Target, DUF636 domain protein from Aspergillus: MVVGGCFCGNIRVEYNGEPIISALCHCYDCRKLTGTLFTYSFVVHKADLKITGSPKEVAKRADSGNHIKNYFCSDCGTPIYGHKITPSGTPEEITILRAGISTILSF

Starting nanobody (VHH), numbered sequentially along the chain: QVKLQQSGGGLVQPGGSLRLSCAASESFTYLNLLGWYRQAPGNQRELVATINSKDLTHYADSVKGRFTISRDNAKNTVYLQMNNLEPGDTAVYYCNLPDHRRPLDYTNYWGQGTQVTVSS

Structure prediction before any mutation:
């Protein structure tokens, strides 16, 4: 189980269960999104992810050509989660949760 | 560059069983996630099941208790055992191998699709 939220507390996150995987990324998009030299993220099923609050969306076409969307707290800037968009324009069910916002890890 | 070859579909009566197979052209042990999706006519492709490298599984609610995902790393193959099939399971089934070495900007490898038809 993962429990966490943004710096100001306006957004809260709960993921029920064990993340599918965890992964590091050093790409420039991740560095610019977070202001760090790498990101550490949980790959999770969207169906088990609960978001409380209203994160703001930012969209970009990645270097690969994929359409990606990231979500952050508009009040404090904390990056929360992201997902890839299918060619038909819907979010992929597999979702990337920023592990650094967690305050409780129990799995 | 990973290629996925599917087999095992067909026509079955309600209550019947089928096993789908998906063979990868190379080892997928460096990849931590394997999955099955399905798409019925007029619908969007939906997730059916996933399995990670530690055998952690996830199932869509509509198939829980009836379908089982499994893998055989020696054969580079992922399976979907489908039991107690219903007409609502009629769809083209796709195996999926997402390469999460880039966690968000990942490459999907898809099988060619396998038709499963459950006649009433």
């Amino acid at each position: 189980m993962v429990v966490g939220g943004c710096f100001c507390g306006n957004i809260r996150v709960e993921y029920n269960g064990e993340p599918i995987i965890s992964a590091l990324c050093h790409c420039y998009d991740c560095r610019k999104l977070t202001g760090t030299l790498f990101t550490y993220s949980f790959v999770v099923h969207k169906a088990d992810l609960k978001i409380t609050g209203s994160p703001k969306e930012v969209a970009k076409r990645a270097d690969s050509g994929n359409h990606i969307k990231n979500y952050f707290c508009s009040d404090c800037g904390t990056p929360i989660y992201g997902h890839k968009i299918t060619p038909s324009g819907t979010p992929e069910e597999i979702t990337i949760l920023r592990a650094g916002i967690s305050t409780i890890l129990s799995f | 560059q990973v290629k996925l070859q599917q087999s095992g579909g067909g026509l079955v009566q309600p209550g019947g069983s089928l096993r789908l197979s998906c063979a990868a052209s190379e080892s997928f042990t460096y990849l931590n996630l394997l999955g099955w999706y399905r798409q019925a006519p007029g619908n969007q492709r939906e997730l059916v099941a996933t399995i990670n490298s530690k055998d952690l599984t996830h199932y869509a609610d509509s198939v829980k208790g009836r379908f089982t995902i499994s893998r055989d790393n020696a054969k580079n193959t992922v399976y979907l055992q489908m039991n107690n099939l219903e007409p609502g399971d009629t769809a083209v089934y796709y195996c999926n191998l997402p390469d999460h070495r880039r966690p968000l900007d990942y490459t999907n490898y898809w099988g060619q699709g396998t038709q499963v038809t459950v006649s009433s």

All structures and outcomes here are computed rather than measured, with each substitution judged by how a predicted interface is rated.

## Candidate 1

The binder takes H58→Y in CDR2 with P103→M and N108→K in CDR3, and predicted binding is far weaker than for the starting design, the initial reference. There, H58 rests against target H45, P103 fits against target A23, C25 and I96, and N108 hydrogen-bonds to target E92. The candidate cannot be placed reliably, so its contacts are unknown. Losing proline may loosen CDR3, but no substitution can be singled out.

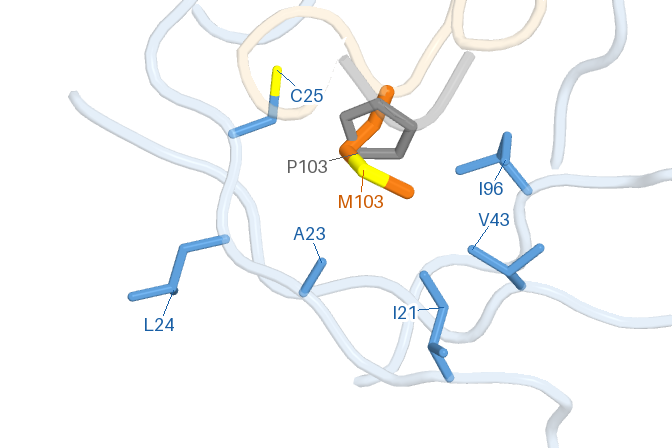
P103→M near target A23, C25 and I96, with the old side chain gray, the new one orange and target residues blue. In every panel, a dashed line is a polar contact in that particular model; a bond that most other predictions lack is treated as absent in the text.

## Candidate 2

Y106→W and N108→H, both in CDR3, are predicted to destabilize the complex severely. In the reference, Y106 lies against target K84 and E92, hydrogen-bonds to E92, and bonds through the backbone to target N66 and K84. N108 also bonds to E92. No dependable binding mode emerges, possibly because the bulkier tryptophan lacks tyrosine's hydroxyl and E92's other partner changes with it.

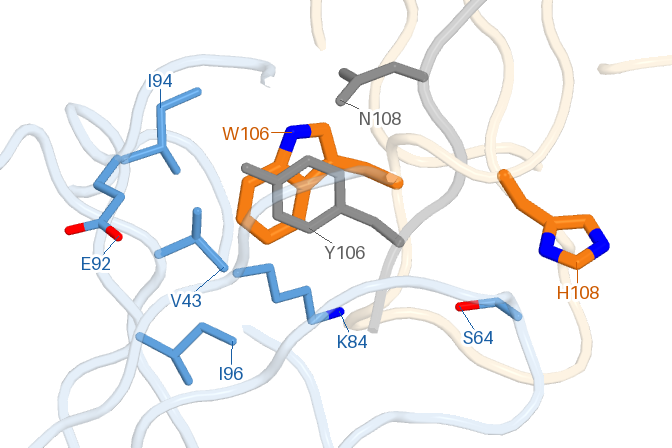
Y106→W and N108→H beside target K84, E92 and I94.

## Candidate 3

With T50→I in CDR2 and N108→G in CDR3, the candidate comes out far behind in the prediction. T50 touches and hydrogen-bonds to target H45; isoleucine keeps the branched shape but has no hydroxyl. Glycine removes the amide that bonds to target E92. Either loss could matter, but the modelled complex is too uncertain to tell.

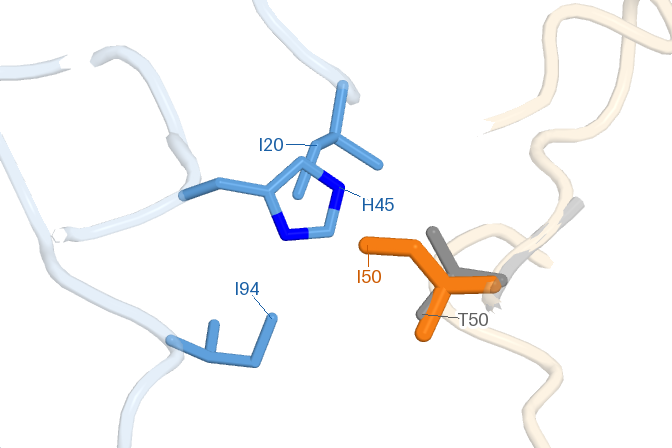
T50→I laid onto the reference pose, with target I20, H45 and I94.

## Candidate 4

D105→S is the only substitution, and predicted affinity decreases sharply. This CDR3 aspartate sits against target A62 and hydrogen-bonds to target S64 and N66. Without it, the binder has no reliable placement. Serine is shorter and uncharged, so it probably cannot reproduce the carboxylate's bonds to this polar patch.

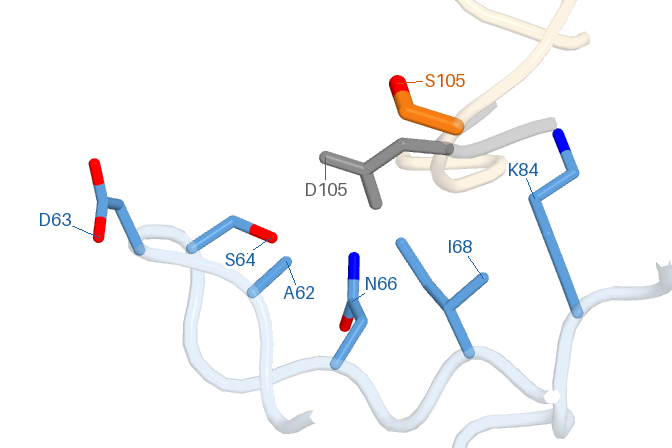
D105→S among target A62, S64, N66 and K84.

## Candidate 5

L33→Q in the binder's CDR1 and Y106→F in CDR3 make a candidate that is far inferior by the score. Binder L33 makes a hydrophobic contact with target I20, for which polar glutamine is less suited. Phenylalanine keeps the ring of Y106 but drops the hydroxyl that can bond to target E92. No trustworthy structure results, and the two effects cannot be separated.

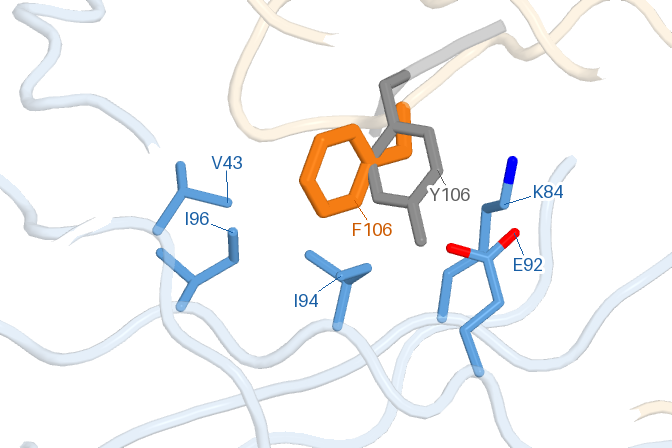
Y106→F with target K84, E92, I94 and I96.

## Candidate 6

The adjacent CDR3 substitutions D105→N and Y106→L leave predicted binding much weaker. Asparagine has about the size of aspartate but presents a neutral amide to target S64 and N66. Leucine offers neither a flat ring for target K84 nor a hydroxyl for E92. Both changes plausibly disturb this stretch of the loop, though the binder's position is unresolved.

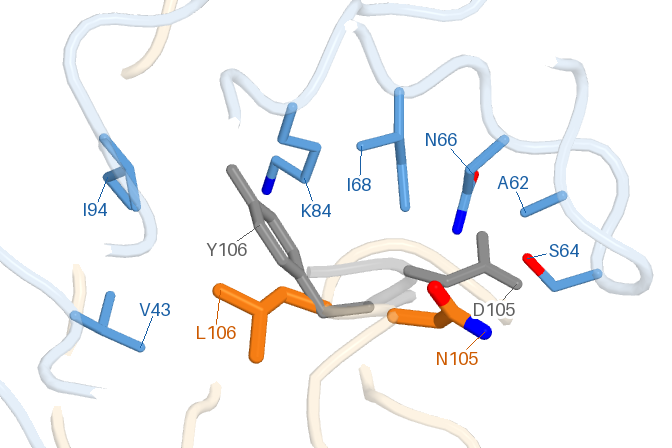
D105→N and Y106→L near target S64, N66, K84 and I94.

## Candidate 7

N52→W in CDR2 and Y106→K in CDR3 are predicted to destabilize the complex greatly. The small N52 amide hydrogen-bonds to the backbone of target I20, a geometry tryptophan is unlikely to match. Lysine could in principle pair with target E92, but no credible arrangement appears to support that. The starting design remains the reference.

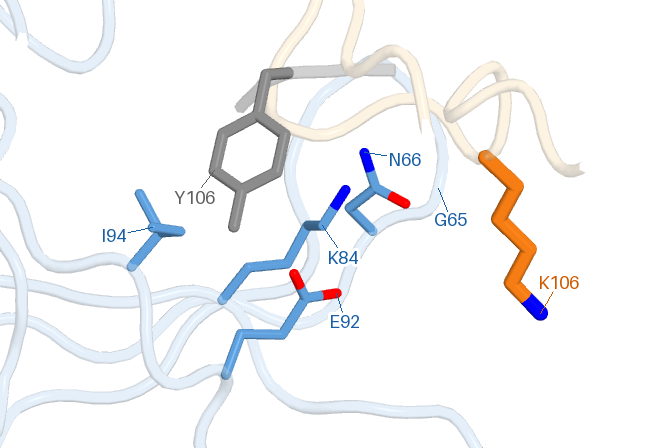
Y106→K superimposed on the reference pose, with target N66, K84 and E92.

## Candidate 8

CDR3 takes H100→F and R102→T, and predicted affinity increases. F100 keeps the histidine's contacts with target I21 and V43 and extends to I94. A nonpolar ring suits these aliphatic side chains, which offers a likely explanation, although the substitutions are not tested apart. R102 only grazes target C27 and S64, and T102 has no consistent contact. Elsewhere, binder L104 meets target N70, while Y106 loses its backbone bond to target N66. This candidate becomes the reference.

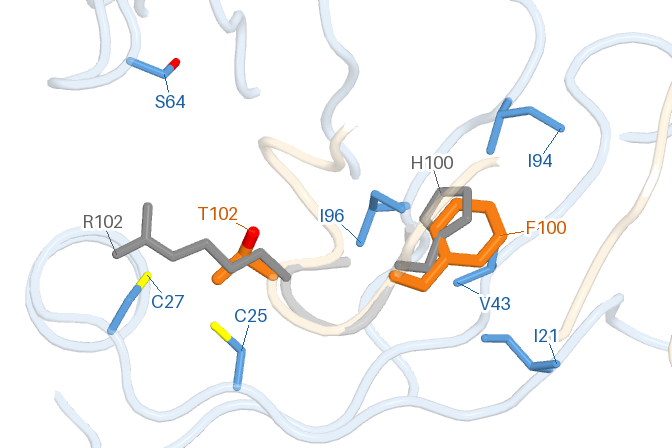
H100→F and R102→T with target I21, C27, V43, S64 and I94.

## Candidate 9

With binder L33→K and Y106→R, the candidate falls behind the new reference in the prediction. K33 still touches target I20. R106 preserves the packing against target K84 and I94, forms a salt bridge with E92 and regains the backbone bond to N66. Binder T102 also reaches target C25. However, framework L47 loses target E93, and T50 loses both its bond and its packing with target H45. Those losses, or a charge placed beside I20, may outweigh the salt bridge.

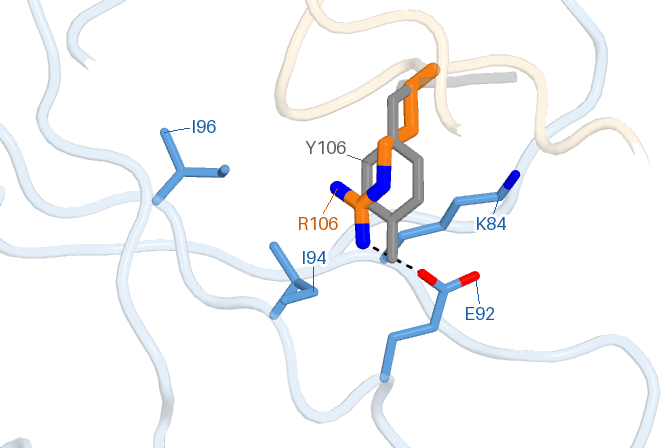
Y106→R beside target K84, E92, I94 and I96.

## Candidate 10

H58→K and N108→Y produce a large decrease in predicted affinity. Lysine replaces the ring that lies against target H45 with a flexible, charged chain. N108 only brushes target K84 and E92 in this reference, and tyrosine may be too large there. The candidate has no well-defined binding mode, so both explanations are tentative.

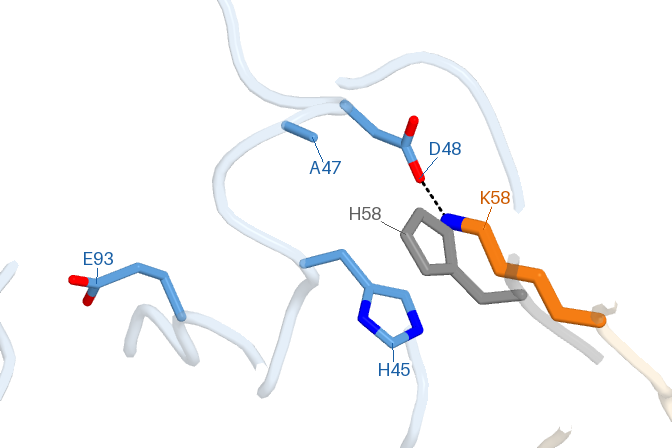
H58→K near target H45, A47, D48 and E93.

## Candidate 11

N32→S in CDR1 is combined with D105→G in CDR3, and the result is far inferior by the score. In the reference, N32 contacts target I21 and D105 bonds to target S64 and N66. Glycine has no side chain to make those bonds, and the binder again cannot be positioned reliably. This agrees with candidate 4, though N32→S may contribute.

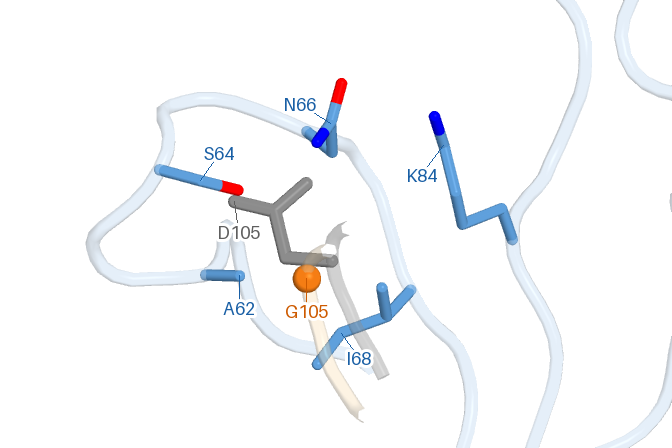
D105→G with target A62, S64 and N66.

## Candidate 12

L31→I, alone in CDR1, is predicted to stabilize the complex. Neither leucine nor isoleucine keeps a steady hold on the target here, so the contacts do not explain the gain. The β-branched side chain might influence the shape of the loop. I31 is carried forward in the new reference.

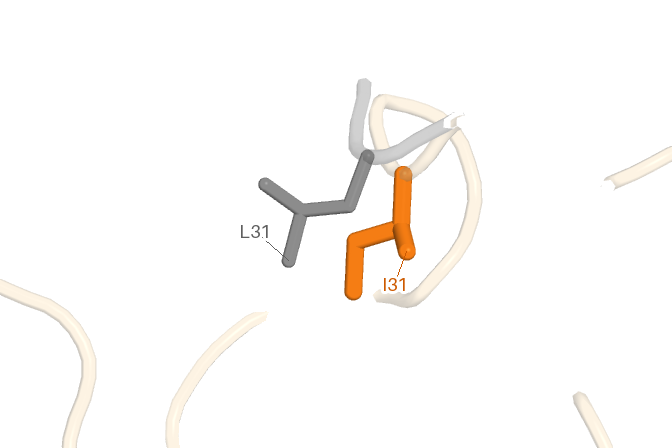
L31→I, with no target residue near enough to be drawn.

## Candidate 13

After N52→D in CDR2 and L104→F in CDR3, predicted binding is weaker. D52 loses the hydrogen bond to the backbone of target I20, as would be expected if the asparagine amide acts as donor. F104 keeps target I96 but trades N70 and G82 for C30 and R98. Binder L33, K54 and D105 gain contacts with target I94, E18 and I68, respectively, while framework Q44 loses its bond to target T90 and P103 leaves target I96. The added packing apparently fails to offset the losses, and neither substitution is kept.

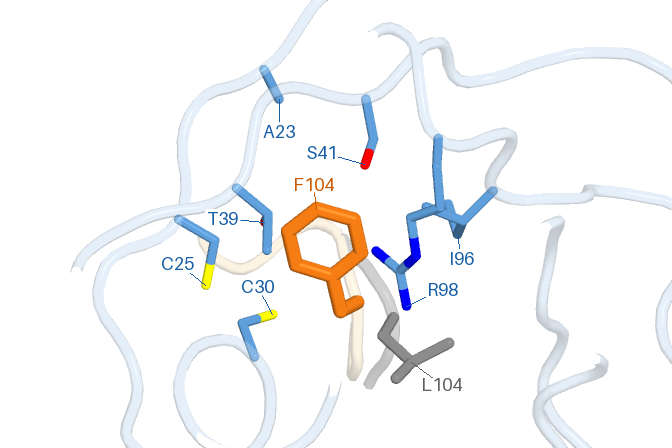
L104→F among target C25, C30, I96 and R98.

## Candidate 14

H58→Y in CDR2 joins P98→G and R101→T in CDR3, and the candidate comes out ahead in the prediction. Y58 gives up the histidine's hydrogen bond to target D48 but covers A47 as well as H45. Position 98 has no regular target contact before or after, and position 101 stays marginal, near target L24 and now C25.

Nearby, F100 gains target I96, and L104 moves from target N70 and G82 to the helical target residues C30 and L33. Binder N32 loses target I21. Glycine may let CDR3 settle differently, but the credit belongs to the set, which becomes the reference. The result also suggests that H58→Y was not the main problem in candidate 1.

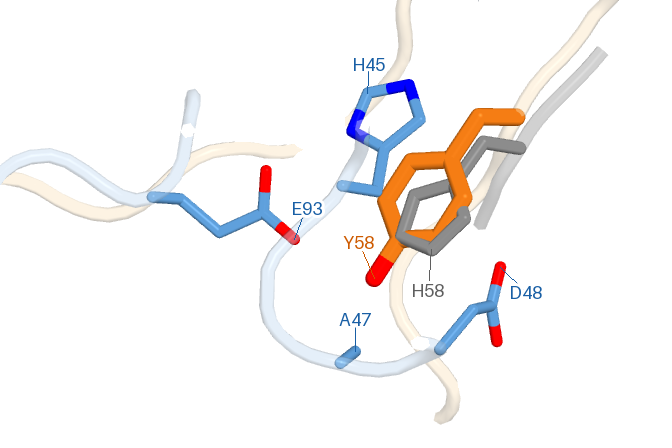
H58→Y beside target H45, A47 and D48.

## Candidate 15

Y30→F in CDR1 and T102→R in CDR3 give a candidate that is superior by the score. Y30 skims target I21 and S22, and F30 skims only I21. T102 touches target C25, whereas the longer arginine spans C25 and C27. P103 exchanges target I96 for S41, and Y106 adds packing against target E92. Arginine is the starting residue at 102, and its fuller contact now may reflect the altered loop around it. Both substitutions enter the reference, with their separate effects unknown.

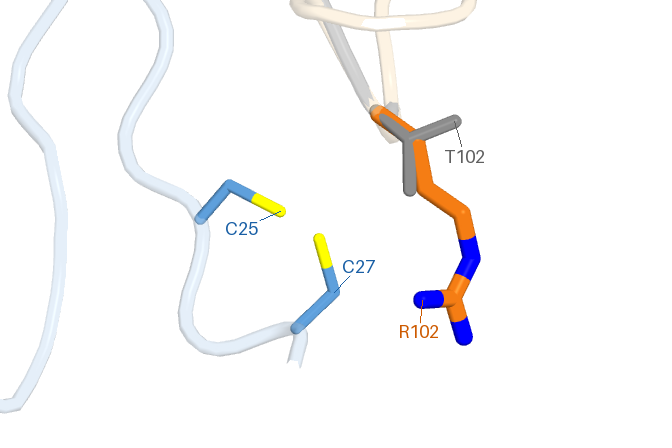
T102→R next to target C25 and C27.

## Candidate 16

F30→V in CDR1, with T50→P and Y58→S in CDR2, is predicted to destabilize the complex substantially. V30 remains at the fringe of target I21. P50 loses the hydrogen bond to target H45 and scarcely reaches it. S58 supplies a bond to H45 but lacks the tyrosine's packing there and on A47. Although P103 regains target I96, binder L33, Q44 and L47 lose their packing with target I94, T90 and E93, respectively. This side of the interface appears to loosen, and the reference stands.

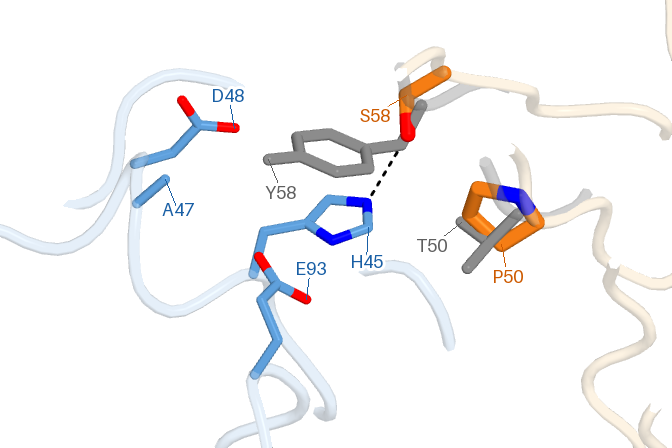
Y58→S and T50→P with target H45, A47, D48 and E93.

## Candidate 17

With N52→E alone, predicted affinity decreases. Glutamate still touches target I20, but the hydrogen bond to its backbone is gone. Aspartate loses the same bond in candidate 13, so acidic side chains of both lengths fail to make it. The position probably needs a donor, which the asparagine amide provides and a carboxylate does not. N52 stays.

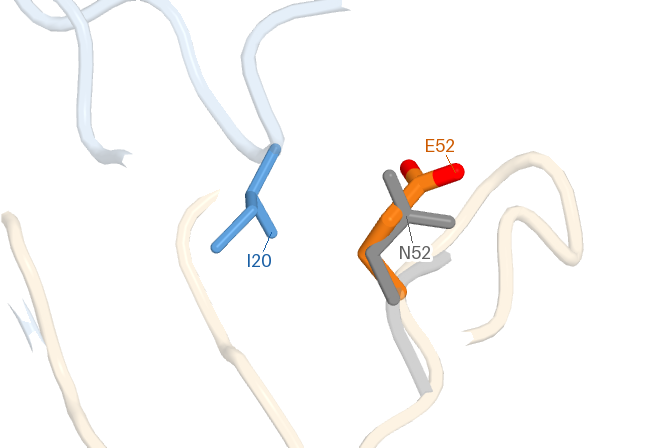
N52→E beside target I20.

## Candidate 18

I31→Y in CDR1 and Y58→R in CDR2 put the candidate far behind in the prediction. In the current reference I31 contacts target A23, and Y31 does not maintain that contact. R58 stays against target H45 and forms a salt bridge with D48 but gives up A47, while P103 regains target I96. As in candidate 9, a new ion pair accompanies a poorer outcome; lost nonpolar packing at either substituted position may be responsible.

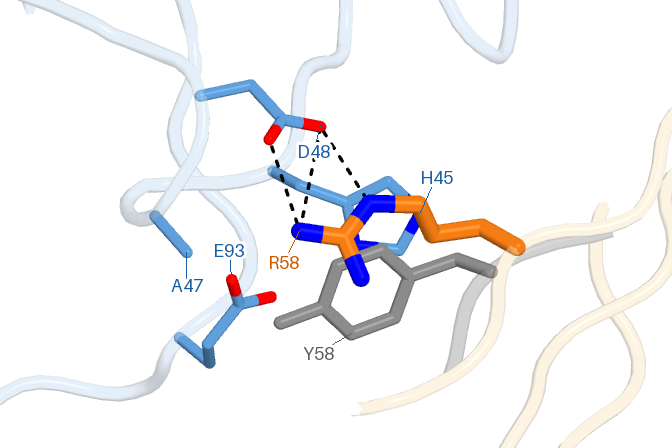
Y58→R near target H45, A47, D48 and E93.

## Final design

Candidate 15 is the best overall, with predicted binding far stronger than at the start. It carries Y30→F, L31→I, H58→Y, P98→G, H100→F and R101→T, with position 102 back at arginine, and its interface is predicted with confidence.

Final sequence: QVKLQQSGGGLVQPGGSLRLSCAASESFTFINLLGWYRQAPGNQRELVATINSKDLTYYADSVKGRFTISRDNAKNTVYLQMNNLEPGDTAVYYCNLGDFTRPLDYTNYWGQGTQVTVSS

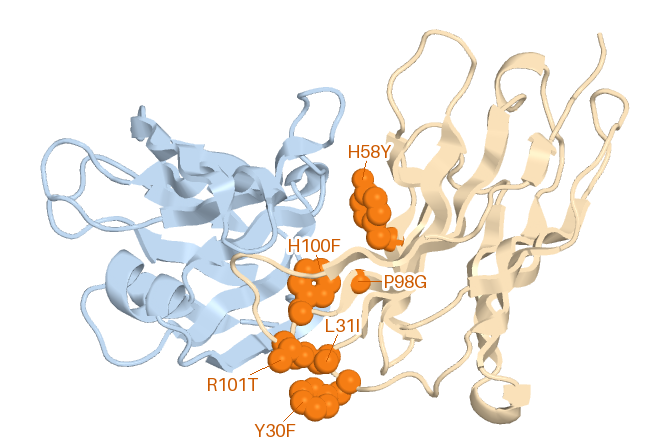
The whole final complex, with the target pale blue, the binder pale orange and side chains that differ from the start as orange spheres.

## What the predictions favor

The predictions favor a CDR3 that combines nonpolar packing with specific hydrogen bonds. Binder F100 covers the hydrophobic patch of target I21, V43, I94 and I96, while R102, P103 and L104 follow the target surface around A23, C25, C27 and C30. Position 105 favors aspartate, facing target S64 and N66; serine alone is enough to cause a large predicted loss. At 106, tyrosine supplies both a ring for target K84, I94 and I96 and a hydroxyl for E92, to which N108 also bonds. Every replacement at 106 or 108 falls behind, though always alongside other substitutions.

In CDR2, the favored binder has an amide at 52 for the backbone of target I20, a small hydroxyl-bearing residue at 50 for H45, and an aromatic ring at 58 over H45 and A47. Aliphatic I31 and L33 in CDR1 meet target A23, I20 and I94. Binder Q44, L47 and L56 add contacts with target T90, E93 and E18, but their preferences are untested.

The predictions argue against removing the carboxylate at 105, placing an acid at 52, or giving up the tyrosines at 58 and 106, even where an arginine would gain a salt bridge.